# Design review: a nanobody against a bacterial DUF2750 domain-containing protein

The starting design was a 124-residue nanobody, modelled with its binding loops against an acidic face of a bacterial DUF2750 domain-containing protein. All structures and outcomes here were computed, and none was checked by experiment.

Target: MSEFAHDPSFQRFVEEAKTEGVVWTLADGEDLLVVESVEFEETDVMPFWSNKADAQAHCSDEWENYKPEAIPLDVFCEGWLKEMYDDGVLIGTNWDESLNGPEVEPRELLEALALLQ

Starting design: EVQLVESGGGLVQPGGSLRLSCAASGFSSDVLPNIGWVRRAPGKGEELVARDNKIRGTTSYADSVKGRFTISADISKNTAYLQMNSLRVEDTAVYYCAKIPFISGIRNFEARYWGQGTLVTVSS

The two are predicted to dock like this:
């Protein structure tokens, strides 16, 4: 249900992830950072960034104990996105400092990552 | 159809050991990376006592069982296990295996495809 093909933060996520071969999320040891969707009831969103500095910028205040976790792009596509699809979890791509940004379905993100091969 | 079937519960003395098994069938993909063990004791809610997350390469345990319980799996048999050592009366509960969503933490979790449970009673 995502129509984010023209969203600048989504486009930058896809382009940079493919160029760098890695994506970043936030973790506190075993615990991954997950938030509630602002658009869909009873739906979780997990944010990812296409560079470490953007992810690190969120490690403050209530999230001060989180650290950036690097995920190779092939592992992200072949493992993480499949599991998130099975669990009904959405992807936040390159959310800004105010946590604004798209909530993308795993299959749509996987398709976008595959198209520029 | 998707099924998780627990076995191995029973009556055991404090300090004893039990090994629970969880046989998985009917899943279209390998589910063992996301199997966890949940228990429900009288007067308590659900507690995720152990989960394995093979995609992340992590294993998590509730503080109440760390050092005593060990989760494992045999992929060739499509079966997950919970080895419970140094059992205490407080471990008395119905134990379930379930699919634990990839993103679930140990303290705030959802569980899917619950089995019927196996009773573990720890009593002298």

Numbering runs sequentially along each chain and follows no antibody scheme. In CDR3, F102 lay against target L32, W80, E83 and M84, with I103 on target V34 and V89. I55 of CDR2 rested on the helix carrying target W80. Binder R56, K99 and R107 formed salt bridges to target E69, D87 and D31 respectively, while binder N34 and S60 hydrogen-bonded to target E83 and E30.

## 1. F102L

F102L was predicted to enhance affinity, and the variant became the incumbent. The smaller leucine gave up target L32 and M84 but retained W80, E83 and the backbone hydrogen bond to D87. Binder K99 gained a salt bridge to target E83 as binder I55 lost touch with it, so better charge pairing may have outweighed the lost packing.

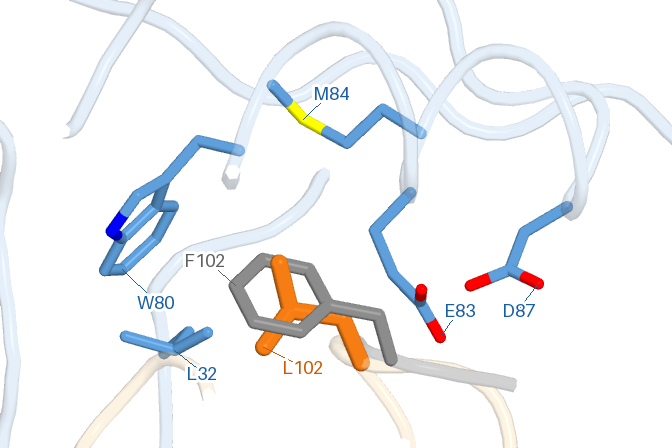
F102L beside target L32, W80, E83, M84 and D87, with the old side chain gray, the new one orange and target residues blue. These views use one predicted model apiece and draw its polar contacts as dashes; the text counts only contacts that most of the models share.

## 2. S28K/R56M/P101A

With S28K/R56M/P101A, the incumbent was expected to remain the better binder by far. The variant could not be placed reliably. Previously S28 had hydrogen-bonded to target D86, P101 had rested on target D87, and R56 had engaged target E69 and the G29 and E30 backbone. Methionine cannot replace those polar bonds, a plausible cause, though the changes were not separated.

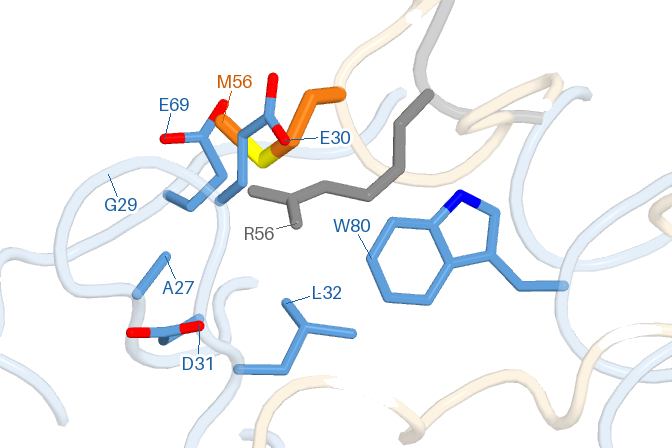
R56M among target G29, E30, L32, E69 and W80.

## 3. R56F/L102F

R56F/L102F left the modelled hold looser than the incumbent's and was dropped. No dependable pose emerged. Phenylalanine at binder position 56 could offer target W80 a ring, but no charge for target E69. The other change undid the first round's gain, so both may have contributed.

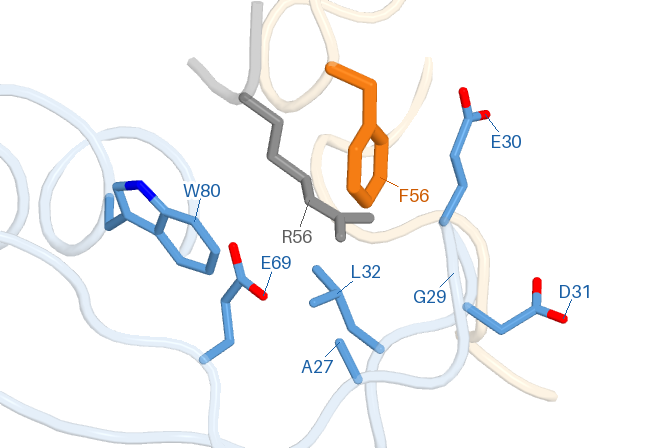
R56F with target G29, E30, L32, E69 and W80.

## 4. S28H

S28H seemed to leave predicted affinity intact and was not adopted. In CDR1, histidine lost serine's hydrogen bond to target D86 and found no lasting partner, while binder I55 regained target E83. That hydrogen bond appeared dispensable.

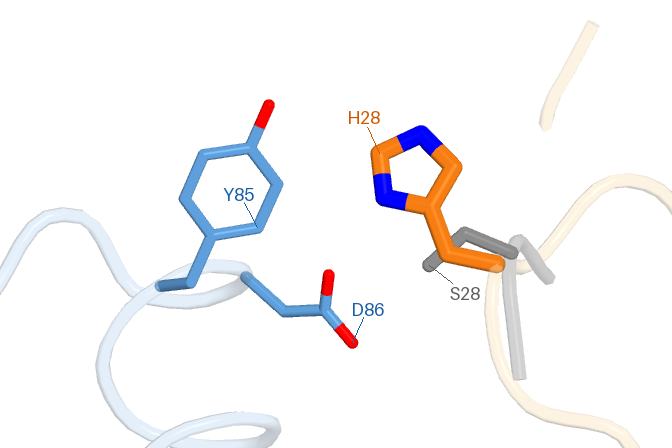
S28H near target Y85 and D86.

## 5. R112F

Set against R112F, the incumbent was predicted to be the better binder, and it stayed. This CDR3 arginine had lain along target D87 and hydrogen-bonded to its backbone. The variant's placement was uncertain, but a ring with no hydrogen-bond donor probably suited this acidic spot poorly.

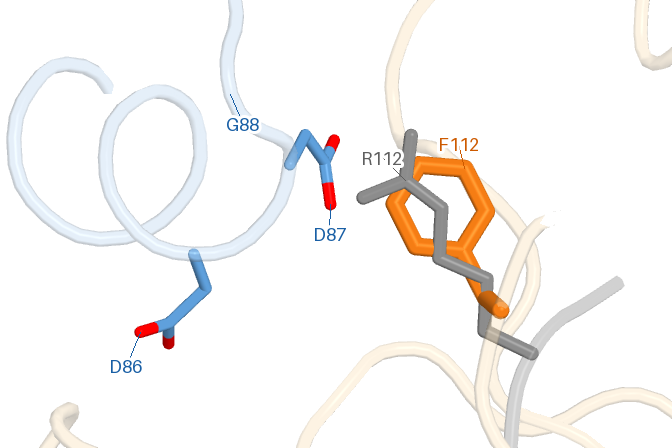
R112F next to target D86, D87 and G88.

## 6. P101G

P101G left the computed hold about as it was, and proline stayed. Its ring had rested against target D87, which glycine only grazed. Neither that packing nor proline's stiffening of CDR3 seemed essential.

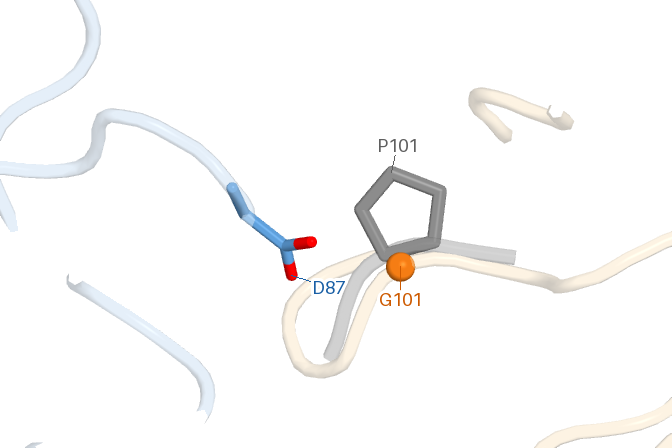
P101G beside target D87.

## 7. I106H

I106H appeared to diminish predicted affinity and was discarded. The CDR3 isoleucine had only brushed target E30, and the histidine variant had no trustworthy pose. The contacts did not explain the loss.

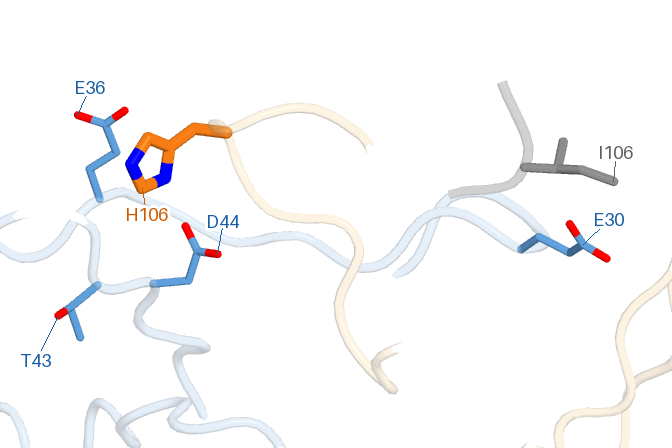
I106H laid onto the earlier design's pose, near target E30, E36, T43 and D44.

## 8. L102R/I103V

L102R/I103V left the incumbent in place as much the stronger predicted binder. L102 had contacted target W80 and E83, and I103 target V34, D44 and V89; the variant found no convincing position. Putting a charge into this largely nonpolar patch may have been costly, as may shortening its neighbor.

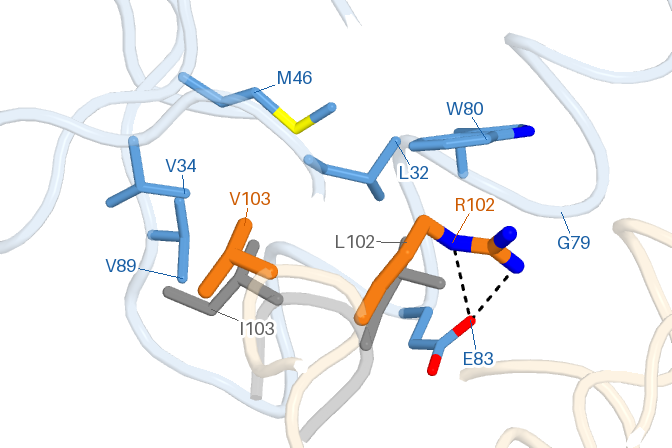
L102R/I103V facing target L32, V34, M46, W80, E83 and V89.

## 9. I103P/G105T

I103P/G105T tightened the modelled hold, and both CDR3 changes were carried forward. Proline kept target V34 and V89 and exchanged D44 for the nonpolar M46. Threonine settled against target D31, which glycine had scarcely reached. Backbone hydrogen bonds also appeared between binder S28 and target D86 and between binder N34 and target E83. A stiffer, better-filled loop may have helped, but neither change was tested alone.

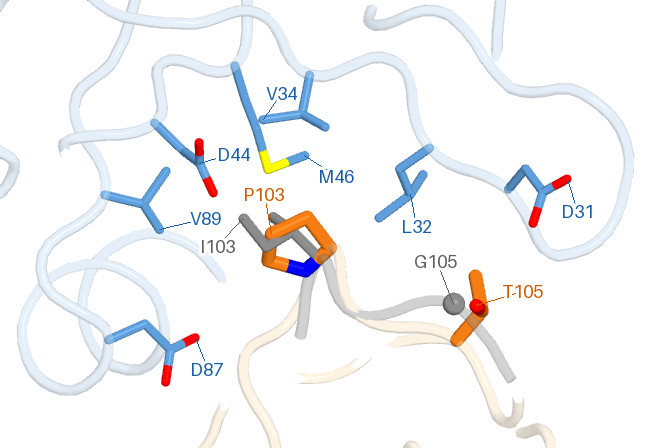
I103P/G105T against target D31, V34, D44, M46 and V89.

## 10. T58R/K99D

T58R/K99D was predicted to diminish affinity sharply and was rejected. T58 in CDR2 had no regular partner, whereas K99 in CDR3 had formed salt bridges with target E83 and D87. Repulsion between aspartate and those acids was the likelier cause, though without a reliable pose or separate tests T58R could not be cleared.

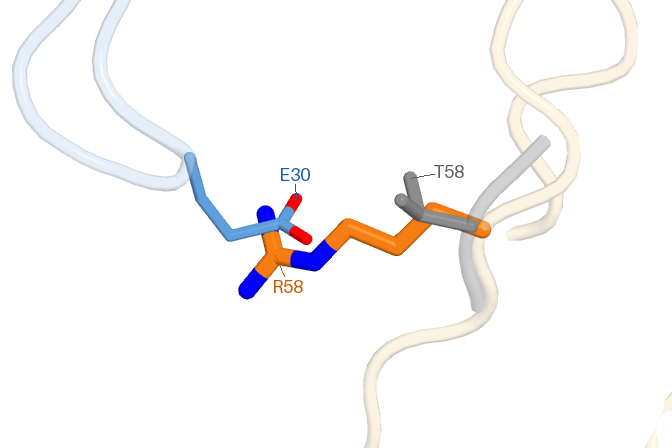
T58R laid onto the earlier design's pose, near target E30.

## 11. P103Y

With P103Y, the incumbent was expected to be matched as a binder, and proline was retained. Tyrosine kept target V34, M46 and V89, adding L32 and a hydrogen bond to D44. However, binder L102 lost target L32, and binder E110 came near the like-charged target D44. These gains and costs may have cancelled.

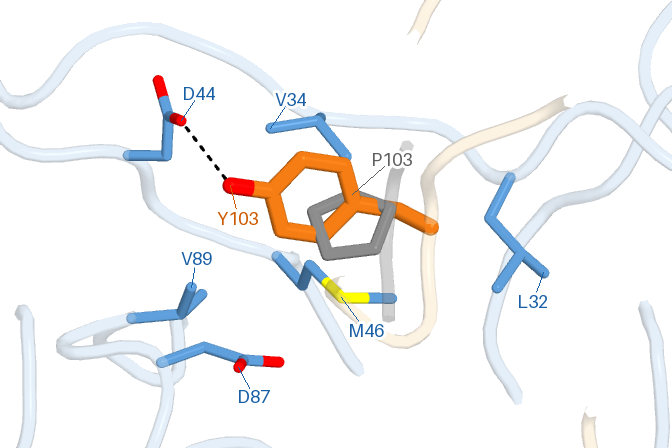
P103Y among target L32, V34, D44, M46 and V89.

## 12. L32Y

L32Y, in the binder's CDR1, made the computed hold tighter and entered the incumbent. Leucine had made no consistent contact, and tyrosine only skimmed target E83, too little to account for the gain.

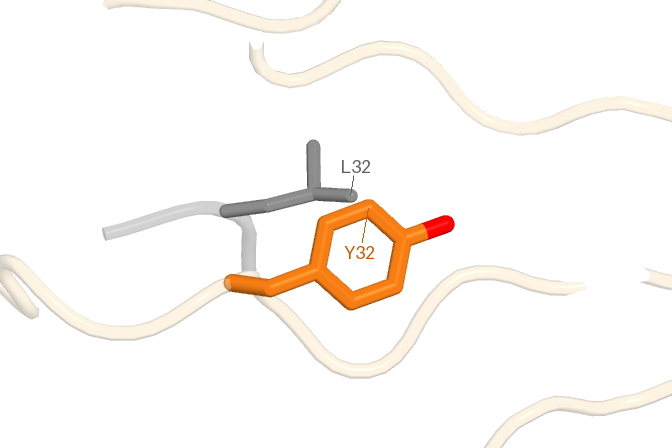
The binder's L32Y, with no target residue close enough to be drawn.

## 13. I55L

I55L seemed to preserve modelled affinity and was not taken up in this round. Both isomers lay against target G79 and W80, and leucine also reached E83. Either aliphatic shape apparently suited this helix surface.

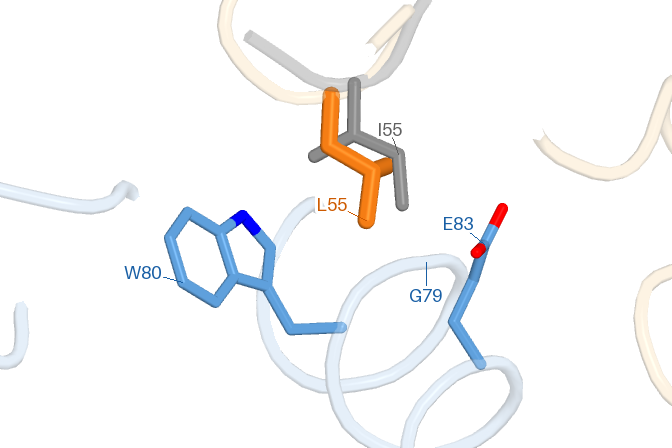
I55L against target G79, W80 and E83.

## 14. R112S

Compared with R112S, the incumbent was predicted to bind far better, so arginine stayed. It had hydrogen-bonded to the target D86 backbone and leaned on D87. Serine managed a hydrogen bond to target D87, but binder P103 lost target V89. Together with R112F, this suggested a need for arginine's combination of reach, donors and positive charge.

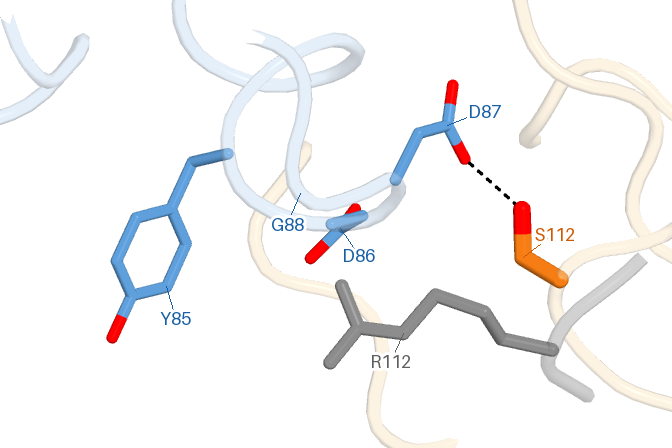
R112S near target Y85, D86, D87 and G88.

## 15. I55L/P101T/P103L

I55L/P101T/P103L firmed up the predicted hold and became the incumbent. L55 again added target E83, T101 kept target D87, and L103 extended proline's footprint to target L32 and D44. Binder T105 and I106 engaged target E30, and R112 gained a salt bridge to target D87, while binder F27 and S28 released target D86. Broader packing at position 103 was a reasonable explanation, since I55L alone had been neutral, but the credit belonged to the set.

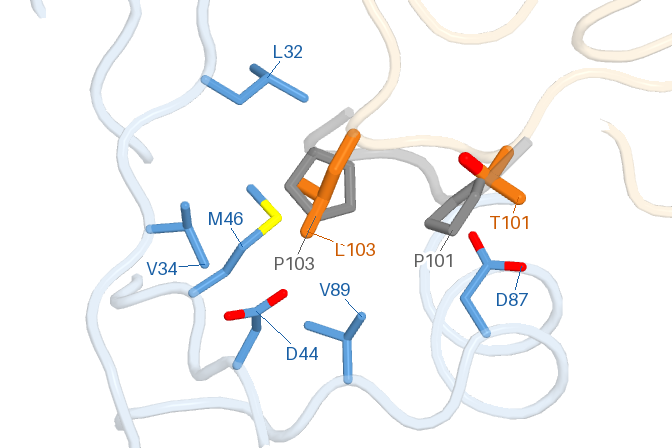
P103L and P101T with target L32, V34, D44, M46, D87 and V89.

## 16. R56S

R56S appeared to reduce computed affinity greatly and was set aside. Serine kept only a glancing contact with target W80, losing the E69 salt bridge, the hydrogen bonds to the G29 and E30 backbone, and the packing against L32. Binder L103 also lost target M46. This isolated the value of R56, whose long stem and charged tip probably served both the nonpolar and acidic parts of the site.

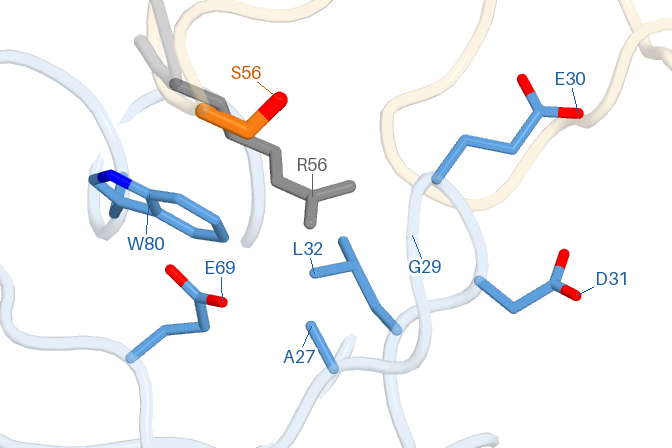
R56S amid target G29, E30, L32, E69 and W80.

## 17. S29G/L55I/L103Y

After S29G/L55I/L103Y, the incumbent remained the better binder in the prediction. Binder G29 made faint new contact with target K82 and D86, I55 kept leucine's partners, and Y103 hydrogen-bonded to target D44 but lost M46. CDR1 gained hydrogen bonds, yet binder I106 lost its backbone bond to target E30, and R112 its salt bridge to target D87. Those CDR3 losses may have mattered more, though no single change could be blamed.

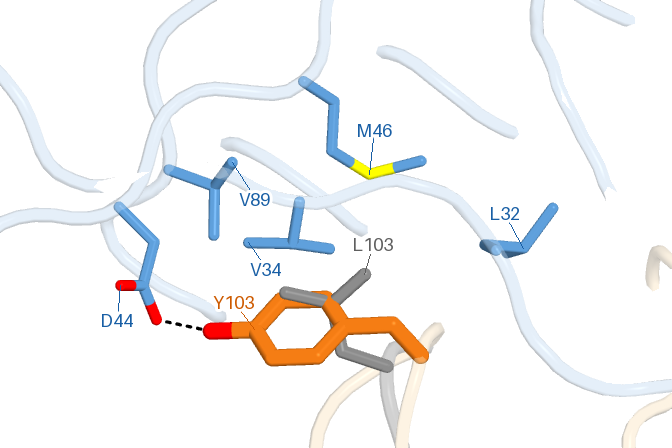
L103Y beside target L32, V34, D44, M46 and V89.

## 18. S29F/P33I

S29F/P33I left the modelled hold tighter and was kept. Neither new CDR1 residue touched the target consistently, and the old proline had only grazed target E83. An effect on loop shape was possible, but the contacts gave no explanation.

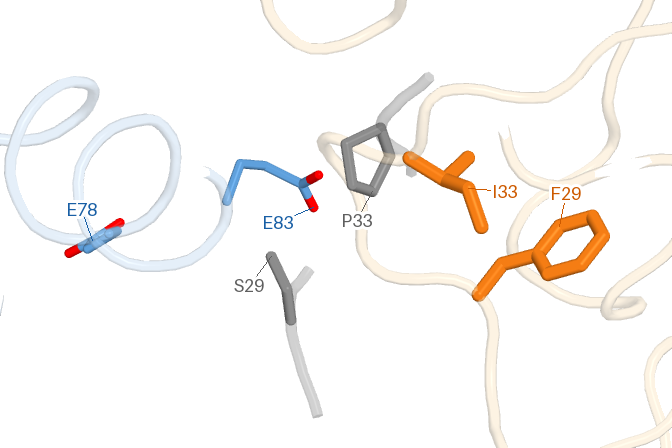
P33I and S29F with target E78 and E83.

## The final design and what the target favors

The best design came from round 18 and carried S29F/L32Y/P33I/I55L/P101T/F102L/I103L/G105T. It was predicted to bind far better than the start, with a confidently modelled interface in which binder Y32 now lay against target V75, E78 and G79.

Final design: EVQLVESGGGLVQPGGSLRLSCAASGFSFDVYINIGWVRRAPGKGEELVARDNKLRGTTSYADSVKGRFTISADISKNTAYLQMNSLRVEDTAVYYCAKITLLSTIRNFEARYWGQGTLVTVSS

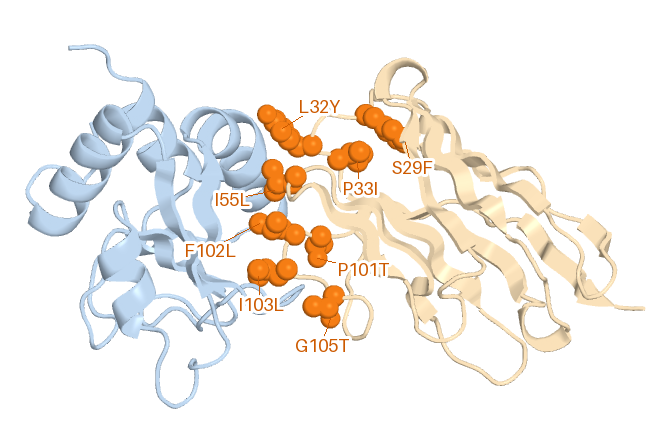
The whole final complex, with the target pale blue, the binder pale orange and side chains that differ from the start as orange spheres.

The predictions favored a nonpolar center flanked by long, positive side chains. At the center, binder position 55 accepted leucine or isoleucine against target G79 and W80, and position 102 preferred leucine to phenylalanine. Position 103 accommodated several hydrophobic shapes over target V34 and M46, with leucine in the best combination.

On the flanks, the clearest needs were binder R56, facing target E69 and the G29 and E30 backbone, and binder R112, facing target D86 and D87. Binder K99, paired with target E83, probably belonged with them, although it was never changed alone. The predictions also favored binder Y32 and I106, and F29 with I33, for less evident reasons, while positions 28 and 101 tolerated some variation.

The changes to avoid, on this computed evidence, were replacing either arginine and, less certainly, placing an acid at binder position 99 or a charge at 102.